How sequence changes play out in a helical minibinder against a DUF3795 domain-containing protein

The target is the DUF3795 domain-containing protein from Candidatus Bathyarchaeota archaeon, and the binder is an 88-residue minibinder.

Target sequence: MSEEVSLIAYCGRYCNVCEVYRGDIMEAIMELRNILETNQCVQRFVAREGLANFQKSLGSLLRVFGECRGCKRGGGDPLCEIRKCCLIKHLNLCIECDAVTCEKLSL
Starting binder: NPSEREVLEELLKTVERVIRYVENGESEKVEELVREVKRLAKRAEGDVSRLVGWLYYIMELVIHDAESDEDALKMLRKLRDNVRRALQ

Backbone model:
């Protein structure tokens, strides 16, 4: 098996096109946070509208999705139901599952 | 989405070609399609990306003799049905 197969998630998504693995989520969150921390007009609006927890929410997303080594290497959503199912059933990808249909895939 | 439909149609054709190679005992030819599947992967988004990834995984199993032809065909036919359903 090639090393590229380790970059195919348990659900089948290829990591090289995943926004989390590529760092797109991290870059977008970091840029937004920088703007929120430096633009006084936006800061005043955030304070006025009671949106202070928004910064905390961005921090939480960055903590989970900021760096991803691939779903096979502990990255991605730690609560991913597809990964949990594959690990319990000892599957490398859910296509290997005997189930005819699967609600977890939304297909 | 016209782009998504185009990817799904190309994916279906590729899945059917892989199935025919394995059914006809020509599994060594599957590697010839890897470049096309990687190209599809770059164009695929959302649920479609998952379907392309399934094909790539199964092809790697076939190419490296990591799965019997019978089991590979079961997965390929399941994938074909999923792609057909997505095209509905």
């Amino acid at each position: 098996m090639s090393e590229e197969v380790s970059l195919i998630a348990y659900c089948g998504r290829y990591c090289n096109v995943c926004e989390v693995y590529r760092g797109d989520i991290m870059e977008a969150i970091m840029e937004l946070r920088n703007i929120l921390e430096t633009n006084q007009c936006v800061q005043r609006f955030v304070a006025r509208e009671g949106l202070a927890n928004f910064q905390k929410s961005l921090g939480s997303l960055l903590r989970v999705f900021g760096e991803c080594r691939g779903c096979k290497r502990g990255g991605g959503d730690p609560l991913c139901e597809i990964r949990k199912c594959c690990l319990i059933k000892h599957l490398n990808l859910c296509i290997e599952c005997d189930a005819v249909t699967c609600e977890k895939l939304s297909l | 989405n016209p782009s998504e439909r185009e990817v799904l149609e190309e994916l279906l054709k590729t899945v059917e070609r892989v199935i025919r190679y394995v059914e006809n005992g020509e599994s060594e030819k599957v590697e010839e399609l890897v470049r096309e599947v990687k190209r599809l992967a770059k164009r695929a988004e959302g649920d479609v990306s998952r379907l392309v990834g399934w094909l790539y995984y199964i092809m790697e199993l076939v190419i490296h003799d990591a799965e019997s032809d019978e089991d590979a065909l079961k997965m390929l036919r399941k994938l074909r049905d999923n792609v057909r359903r997505a095209l509905q």

Every structure and binding effect described here is a computed estimate, not a measurement, and would need experiments to confirm it.

1. The first variant carries S49G, W54F and E60I, all on the binder's helix 3. In the starting design, S49 packs against target R13. W54 lies against C94, I95 and L105 and hydrogen-bonds to the backbone of C11, while E60 touches M1 and V5 and hydrogen-bonds to S2. With the three mutations applied, binding to the target is presumably enhanced, and this variant becomes the incumbent. F54 now also reaches C11, G12 and L93, and I60 rests on M1, E4 and V5. Greasy side chains probably suit this largely nonpolar surface, though the three effects can't be separated.

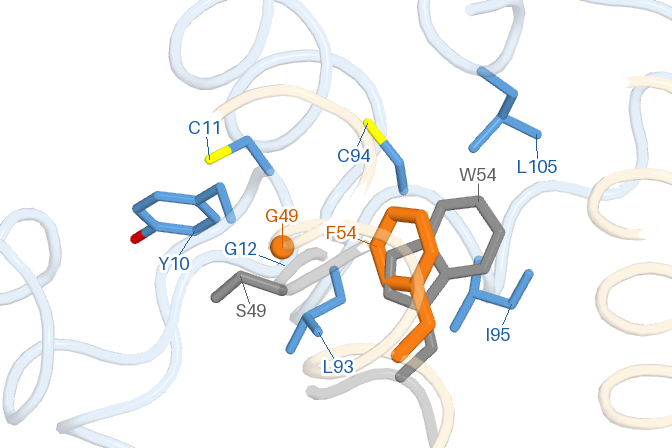
W54F and S49G on the binder, with the old side chains gray, the new ones orange and target residues including C11, L93, I95 and L105 in blue. Dashes in these pictures mark polar contacts in a single prediction; the text follows the consensus of the predictions, so the two can differ.

2. Next come Y56L on helix 3 and N82F on helix 4. Y56 packs on target residues I8 and Y14, and N82 only grazes L105. By prediction, the pair renders the binder stickier toward the target, and both mutations are carried forward. L56 keeps the same two neighbors without a polar hydroxyl, while F82 now packs firmly on L105. Added nonpolar contact at 82 may help, but the pair doesn't show which mutation matters more.

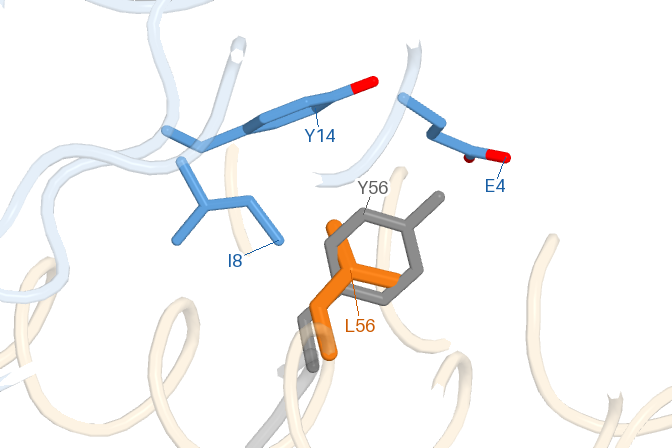
Y56L on the binder, beside target residues E4, I8 and Y14.

3. This variant combines R50E, Y57L and F82I. R50 hydrogen-bonds to the backbone of target C11 and K104. Y57 packs among V5, I8, N92, L93, I95 and E96, with a hydrogen bond to E96, and F82 covers L105. Scoring of the triple mutant against the target places it far below the running best, so the incumbent stands. The predicted complex is too uncertain to read any new contacts from it. R50E reverses a charge and Y57L removes a polar group, so either could contribute, but the blame can't be assigned.

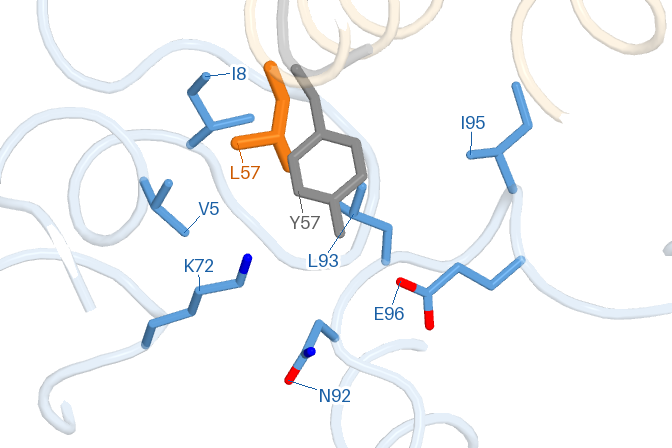
Y57L on the binder, in the region of target residues V5, I8, N92, L93, I95 and E96.

4. Here the only mutation is F54I. In the incumbent, F54 sits on helix 3 against target residues C11, G12, L93, C94, I95 and L105. F54I seems to diminish affinity, by the model's estimate, and F54 is retained. I54 still packs on L93 and I95 but gives up the rest, and nearby Y57 loses its hydrogen bond to E96. The likely reason is size: isoleucine is smaller than phenylalanine and lacks its flat ring, so it covers less of this patch.

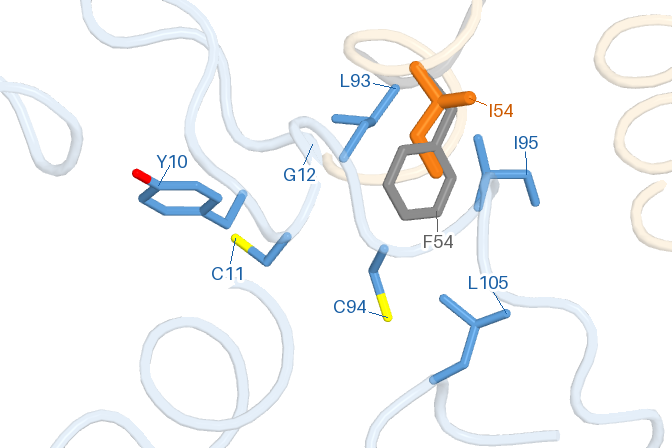
F54I on the binder, facing target residues C11, G12, L93, C94, I95 and L105.

5. L79E puts an acidic residue on helix 4, where L79 lightly touches target I95. Variant L79E is annotated as affinity-lowering, again a prediction, and the incumbent is unchanged. E79 touches I95 no more than leucine did. Elsewhere, R50 loses its hydrogen bonds to the backbone of C11 and K104, and F82 comes off L105. A charged side chain beside a nonpolar isoleucine is probably a poor match.

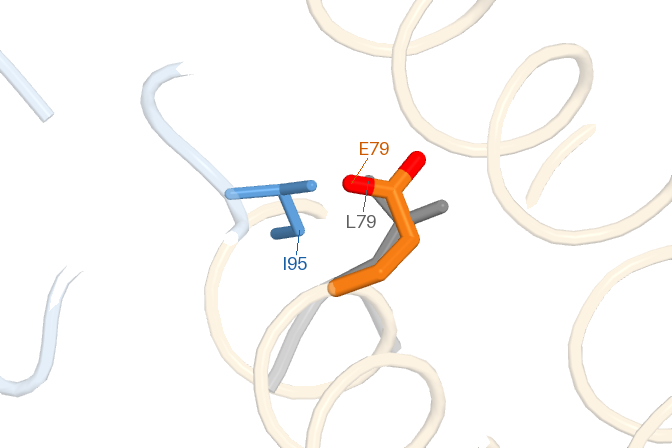
L79E on the binder, next to target residue I95.

6. E4Q changes the binder's own E4, on helix 1, not the target residue of the same name and number. The binder's E4 makes no steady contact with the target. With E4Q applied, binding to the target is presumably enhanced, and the mutation joins the incumbent. Q4 makes no steady contact either, and the only listed shift is that M75 stops packing on I95. The mutation removes a negative charge, but the contacts don't explain the gain.

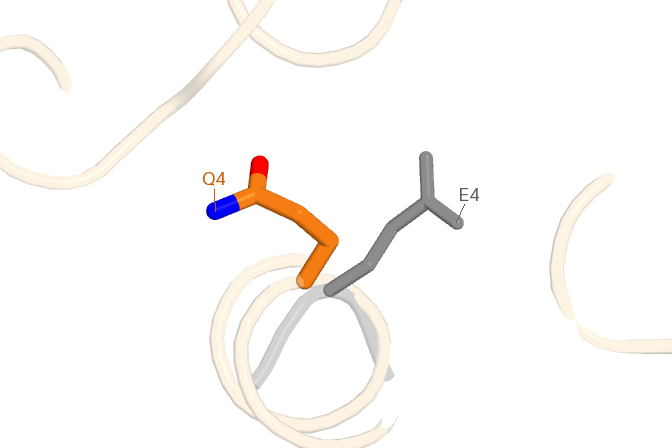
E4Q on the binder's helix 1, with no target residue close enough to be drawn.

7. L56I swaps one nonpolar side chain for another of equal size. In the incumbent, L56 packs on target residues I8 and Y14. By prediction, L56I renders the binder less sticky toward the target, and L56 stays. I56 keeps both neighbors, and M75 even regains I95, so the contact list doesn't account for the loss. The two side chains branch at different points, and that difference in shape may matter here.

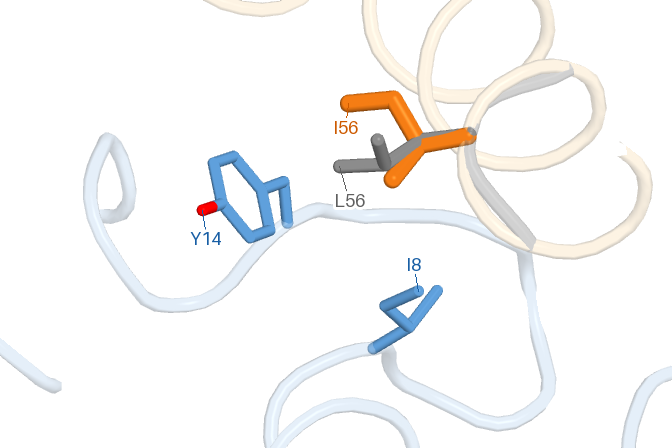
L56I on the binder, against target residues I8 and Y14.

8. F54V and I60A both trim helix 3. F54 covers the target patch from C11 and G12 to L93, C94, I95 and L105, while I60 packs on M1, E4 and V5. Scoring of the double mutant against the target places it far below the running best, and neither mutation is kept. V54 holds only L93 and I95, A60 just brushes V5, and R50 loses its hydrogen bonds to the backbone of C11 and K104. Two smaller side chains probably leave nonpolar surface uncovered, though their shares of the loss are unknown.

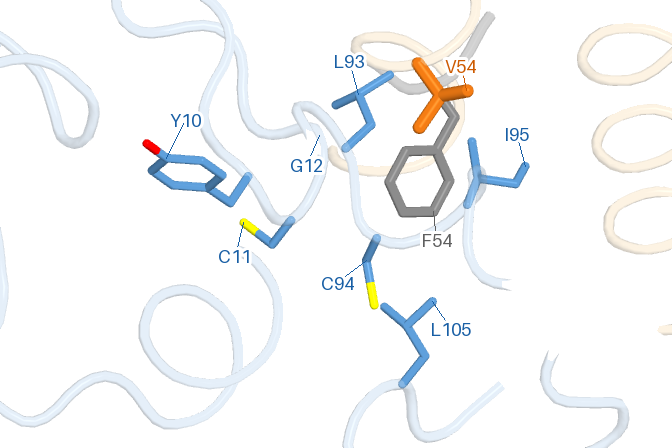
F54V on the binder, facing target residues C11, G12, L93, C94, I95 and L105.

9. F82G removes an entire side chain from helix 4. F82 packs on target residues I95 and L105. F82G seems to leave affinity intact in the model, and with no gain to carry forward, the incumbent keeps F82. G82 has no steady target contact, while M75 picks up I95. The phenylalanine's contacts may therefore add little in this version of the binder, with M75 perhaps making up part of the difference.

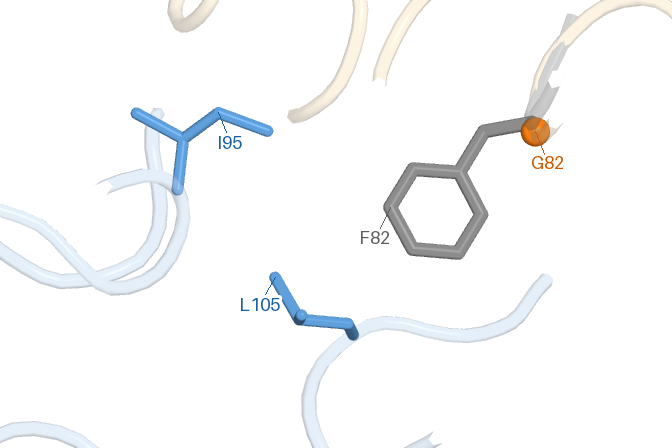
F82G on the binder, near target residues I95 and L105.

10. L79I returns to the helix 4 position where L79 lightly touches target I95. Variant L79I is annotated as affinity-enhancing, a computed call, and it becomes the new incumbent. I79 now packs properly on I95, and both R50 and F82 reach L107. In exchange, F54 leaves C94, and Y57 loses N92 and its hydrogen bond to E96. Closer nonpolar contact with I95 is the likeliest benefit.

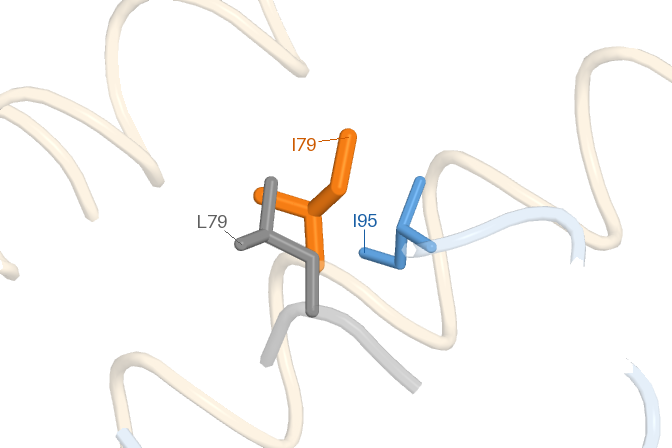
L79I on the binder, against target residue I95.

11. F54W brings back the starting design's tryptophan in the updated binder. F54 now packs on target residues C11, G12, L93, I95 and L105. With F54W applied, binding to the target is presumably much reduced, and F54 remains. W54 regains a hydrogen bond to the backbone of C11 and packs on L93, I95, L105 and L107. However, R50 loses its hydrogen bonds to the backbone of C11 and K104. The bulkier ring system may crowd the arginine out.

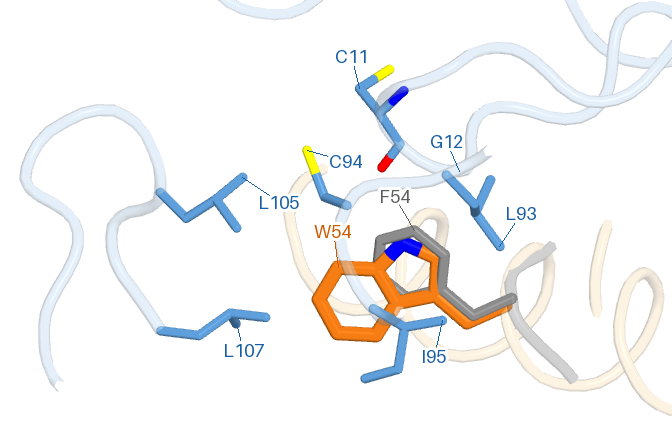
F54W on the binder, among target residues C11, G12, L93, I95, L105 and L107.

12. R50W, I60V and M75F arrive together. R50 hydrogen-bonds to the backbone of target C11 and K104 and packs on C11 and L107; I60 rests on E4 and V5, and M75 on E96. By prediction, the trio renders the binder far less sticky toward the target, and the incumbent holds. W50 packs on C11, I82 and L105, V60 keeps only V5, and F75 stays on E96. Tryptophan can't replace arginine's charge, and its hydrogen bonds here are gone, a plausible but unisolated cause.

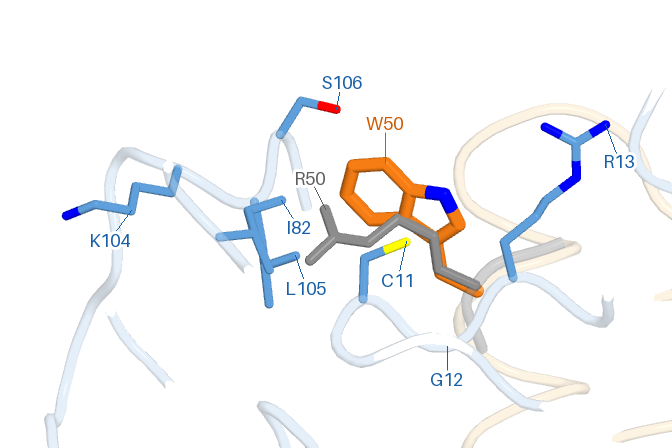
R50W on the binder, near target residues C11, I82, K104 and L105.

13. K78I and F82L both alter helix 4. K78 hydrogen-bonds to the backbone of target I95 and C97 and packs on I95, while F82 packs on I95, L105 and L107. Scoring of the pair against the target places it below the running best, so both original residues stay. I78 still packs on I95 but can't form the hydrogen bonds, and L82 makes only light contact with its old neighbors. The lost polar contacts may matter, though the two mutations remain entangled.

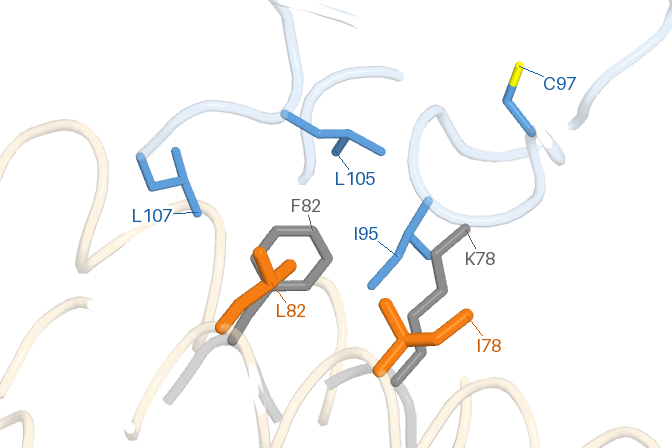
K78I and F82L on the binder, near target residues I95, C97, L105 and L107.

14. A41G is a tiny change on helix 2, where A41 lightly touches target residues Y14 and V17. A41G seems to diminish affinity severely, according to the prediction, and A41 is kept. G41 still brushes V17, while F54 regains C94 and Y57 regains N92 and its hydrogen bond to E96. The contacts don't explain so large a drop. Glycine generally makes helices more flexible, which may be the problem.

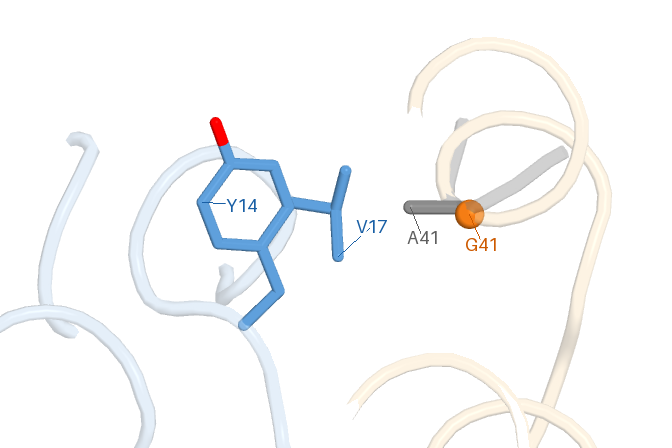
A41G on the binder's helix 2, close to target residues Y14 and V17.

15. K38S, K42F and I60Y span helices 2 and 3. K38 forms a salt bridge with target E4 and packs on Y14, K42 packs on V17, and I60 on E4 and V5. Variant K38S/K42F/I60Y is annotated as affinity-lowering, by computation, and none of it is adopted. F42 adds N16 to its contacts and Y60 keeps both of its neighbors, but S38 only grazes Y14. Losing the salt bridge is a reasonable suspect, not an isolated one.

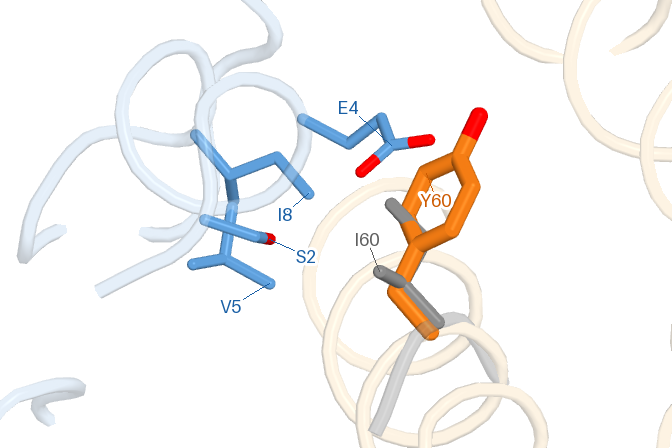
I60Y on the binder, by target residues S2, E4, V5 and I8.

16. F54Y adds a hydroxyl to the ring at position 54, which packs on target residues C11, G12, L93, I95 and L105. With F54Y applied, binding to the target is presumably maintained, and the incumbent keeps F54. Y54 preserves all of that packing and adds a hydrogen bond to the backbone of C11. The extra bond probably brings little net gain because the hydroxyl must also give up water.

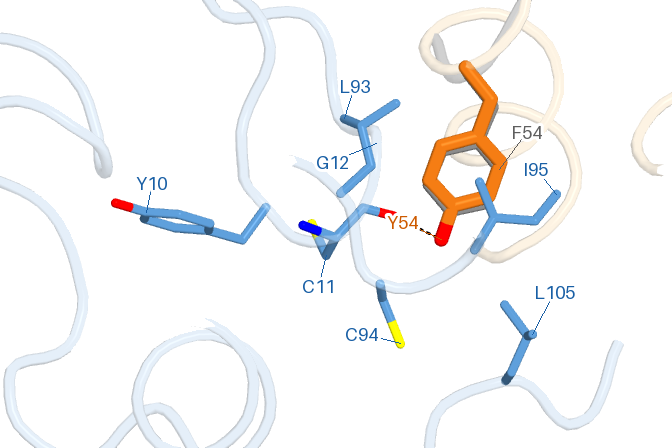
F54Y on the binder, over target residues C11, G12, L93, I95 and L105.

17. K38N, H64Y and I79V are tried together. K38 has its salt bridge with target E4 and its packing on Y14, H64 has no steady target contact, and I79 packs on I95. By prediction, the trio renders the binder less sticky toward the target, and the incumbent is unchanged. Y64 gains packing on M1 and a hydrogen bond to E4, and V79 still holds I95, but N38 barely meets Y14. Asparagine is uncharged, so the salt bridge is lost, which may outweigh the gains.

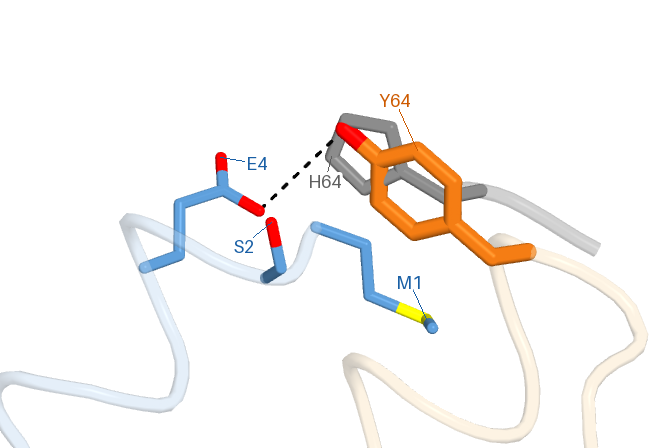
H64Y on the binder, with target residues M1, S2 and E4.

The overall best is therefore the variant from paragraph 10, combining E4Q, S49G, W54F, Y56L, E60I, L79I and N82F. Its predicted binding is far better than the starting design's.

Final binder: NPSQREVLEELLKTVERVIRYVENGESEKVEELVREVKRLAKRAEGDVGRLVGFLLYIMILVIHDAESDEDALKMLRKIRDFVRRALQ

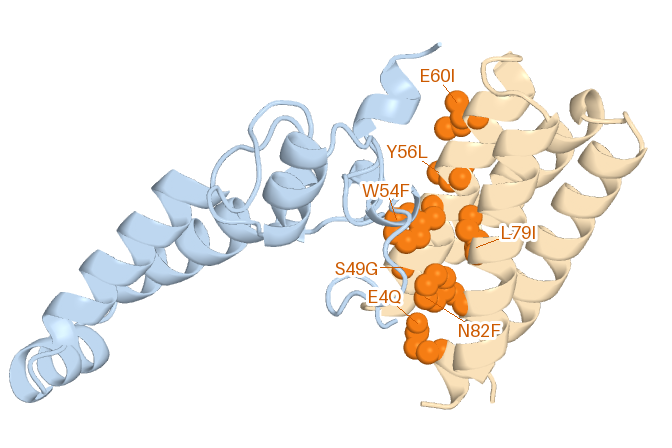
The whole final complex, with the target pale blue, the binder pale orange and the side chains that differ from the start shown as orange spheres.

What does this target want from a binder? The predictions favor a nonpolar center on helix 3 with polar anchors around it. Position 54 is the clearest case: it wants a single aromatic ring over C11, G12, L93, I95 and L105. Phenylalanine and tyrosine come out level, isoleucine is worse, and tryptophan is much worse in the later binder. Valine also fails, but only alongside I60A.

Position 56 favors leucine over isoleucine against I8 and Y14. Position 79 favors isoleucine over leucine beside I95, and glutamate should be avoided. At position 60, isoleucine suits the area around E4 and V5, but every test there was bundled with other mutations. Position 82 is more forgiving: phenylalanine packs well, yet glycine matched it before L79I was added.

Around that center, the predictions favor keeping R50 for the backbone of C11 and K104, K78 for the backbone of I95 and C97, and K38 for its salt bridge with E4. Variants that replace them all do worse, but always with other mutations present, so these lessons are tentative. The same doubt applies to keeping Y57. Finally, A41 shouldn't become glycine, and E4Q is a reminder that a predicted gain can come from a residue that never steadily touches the target.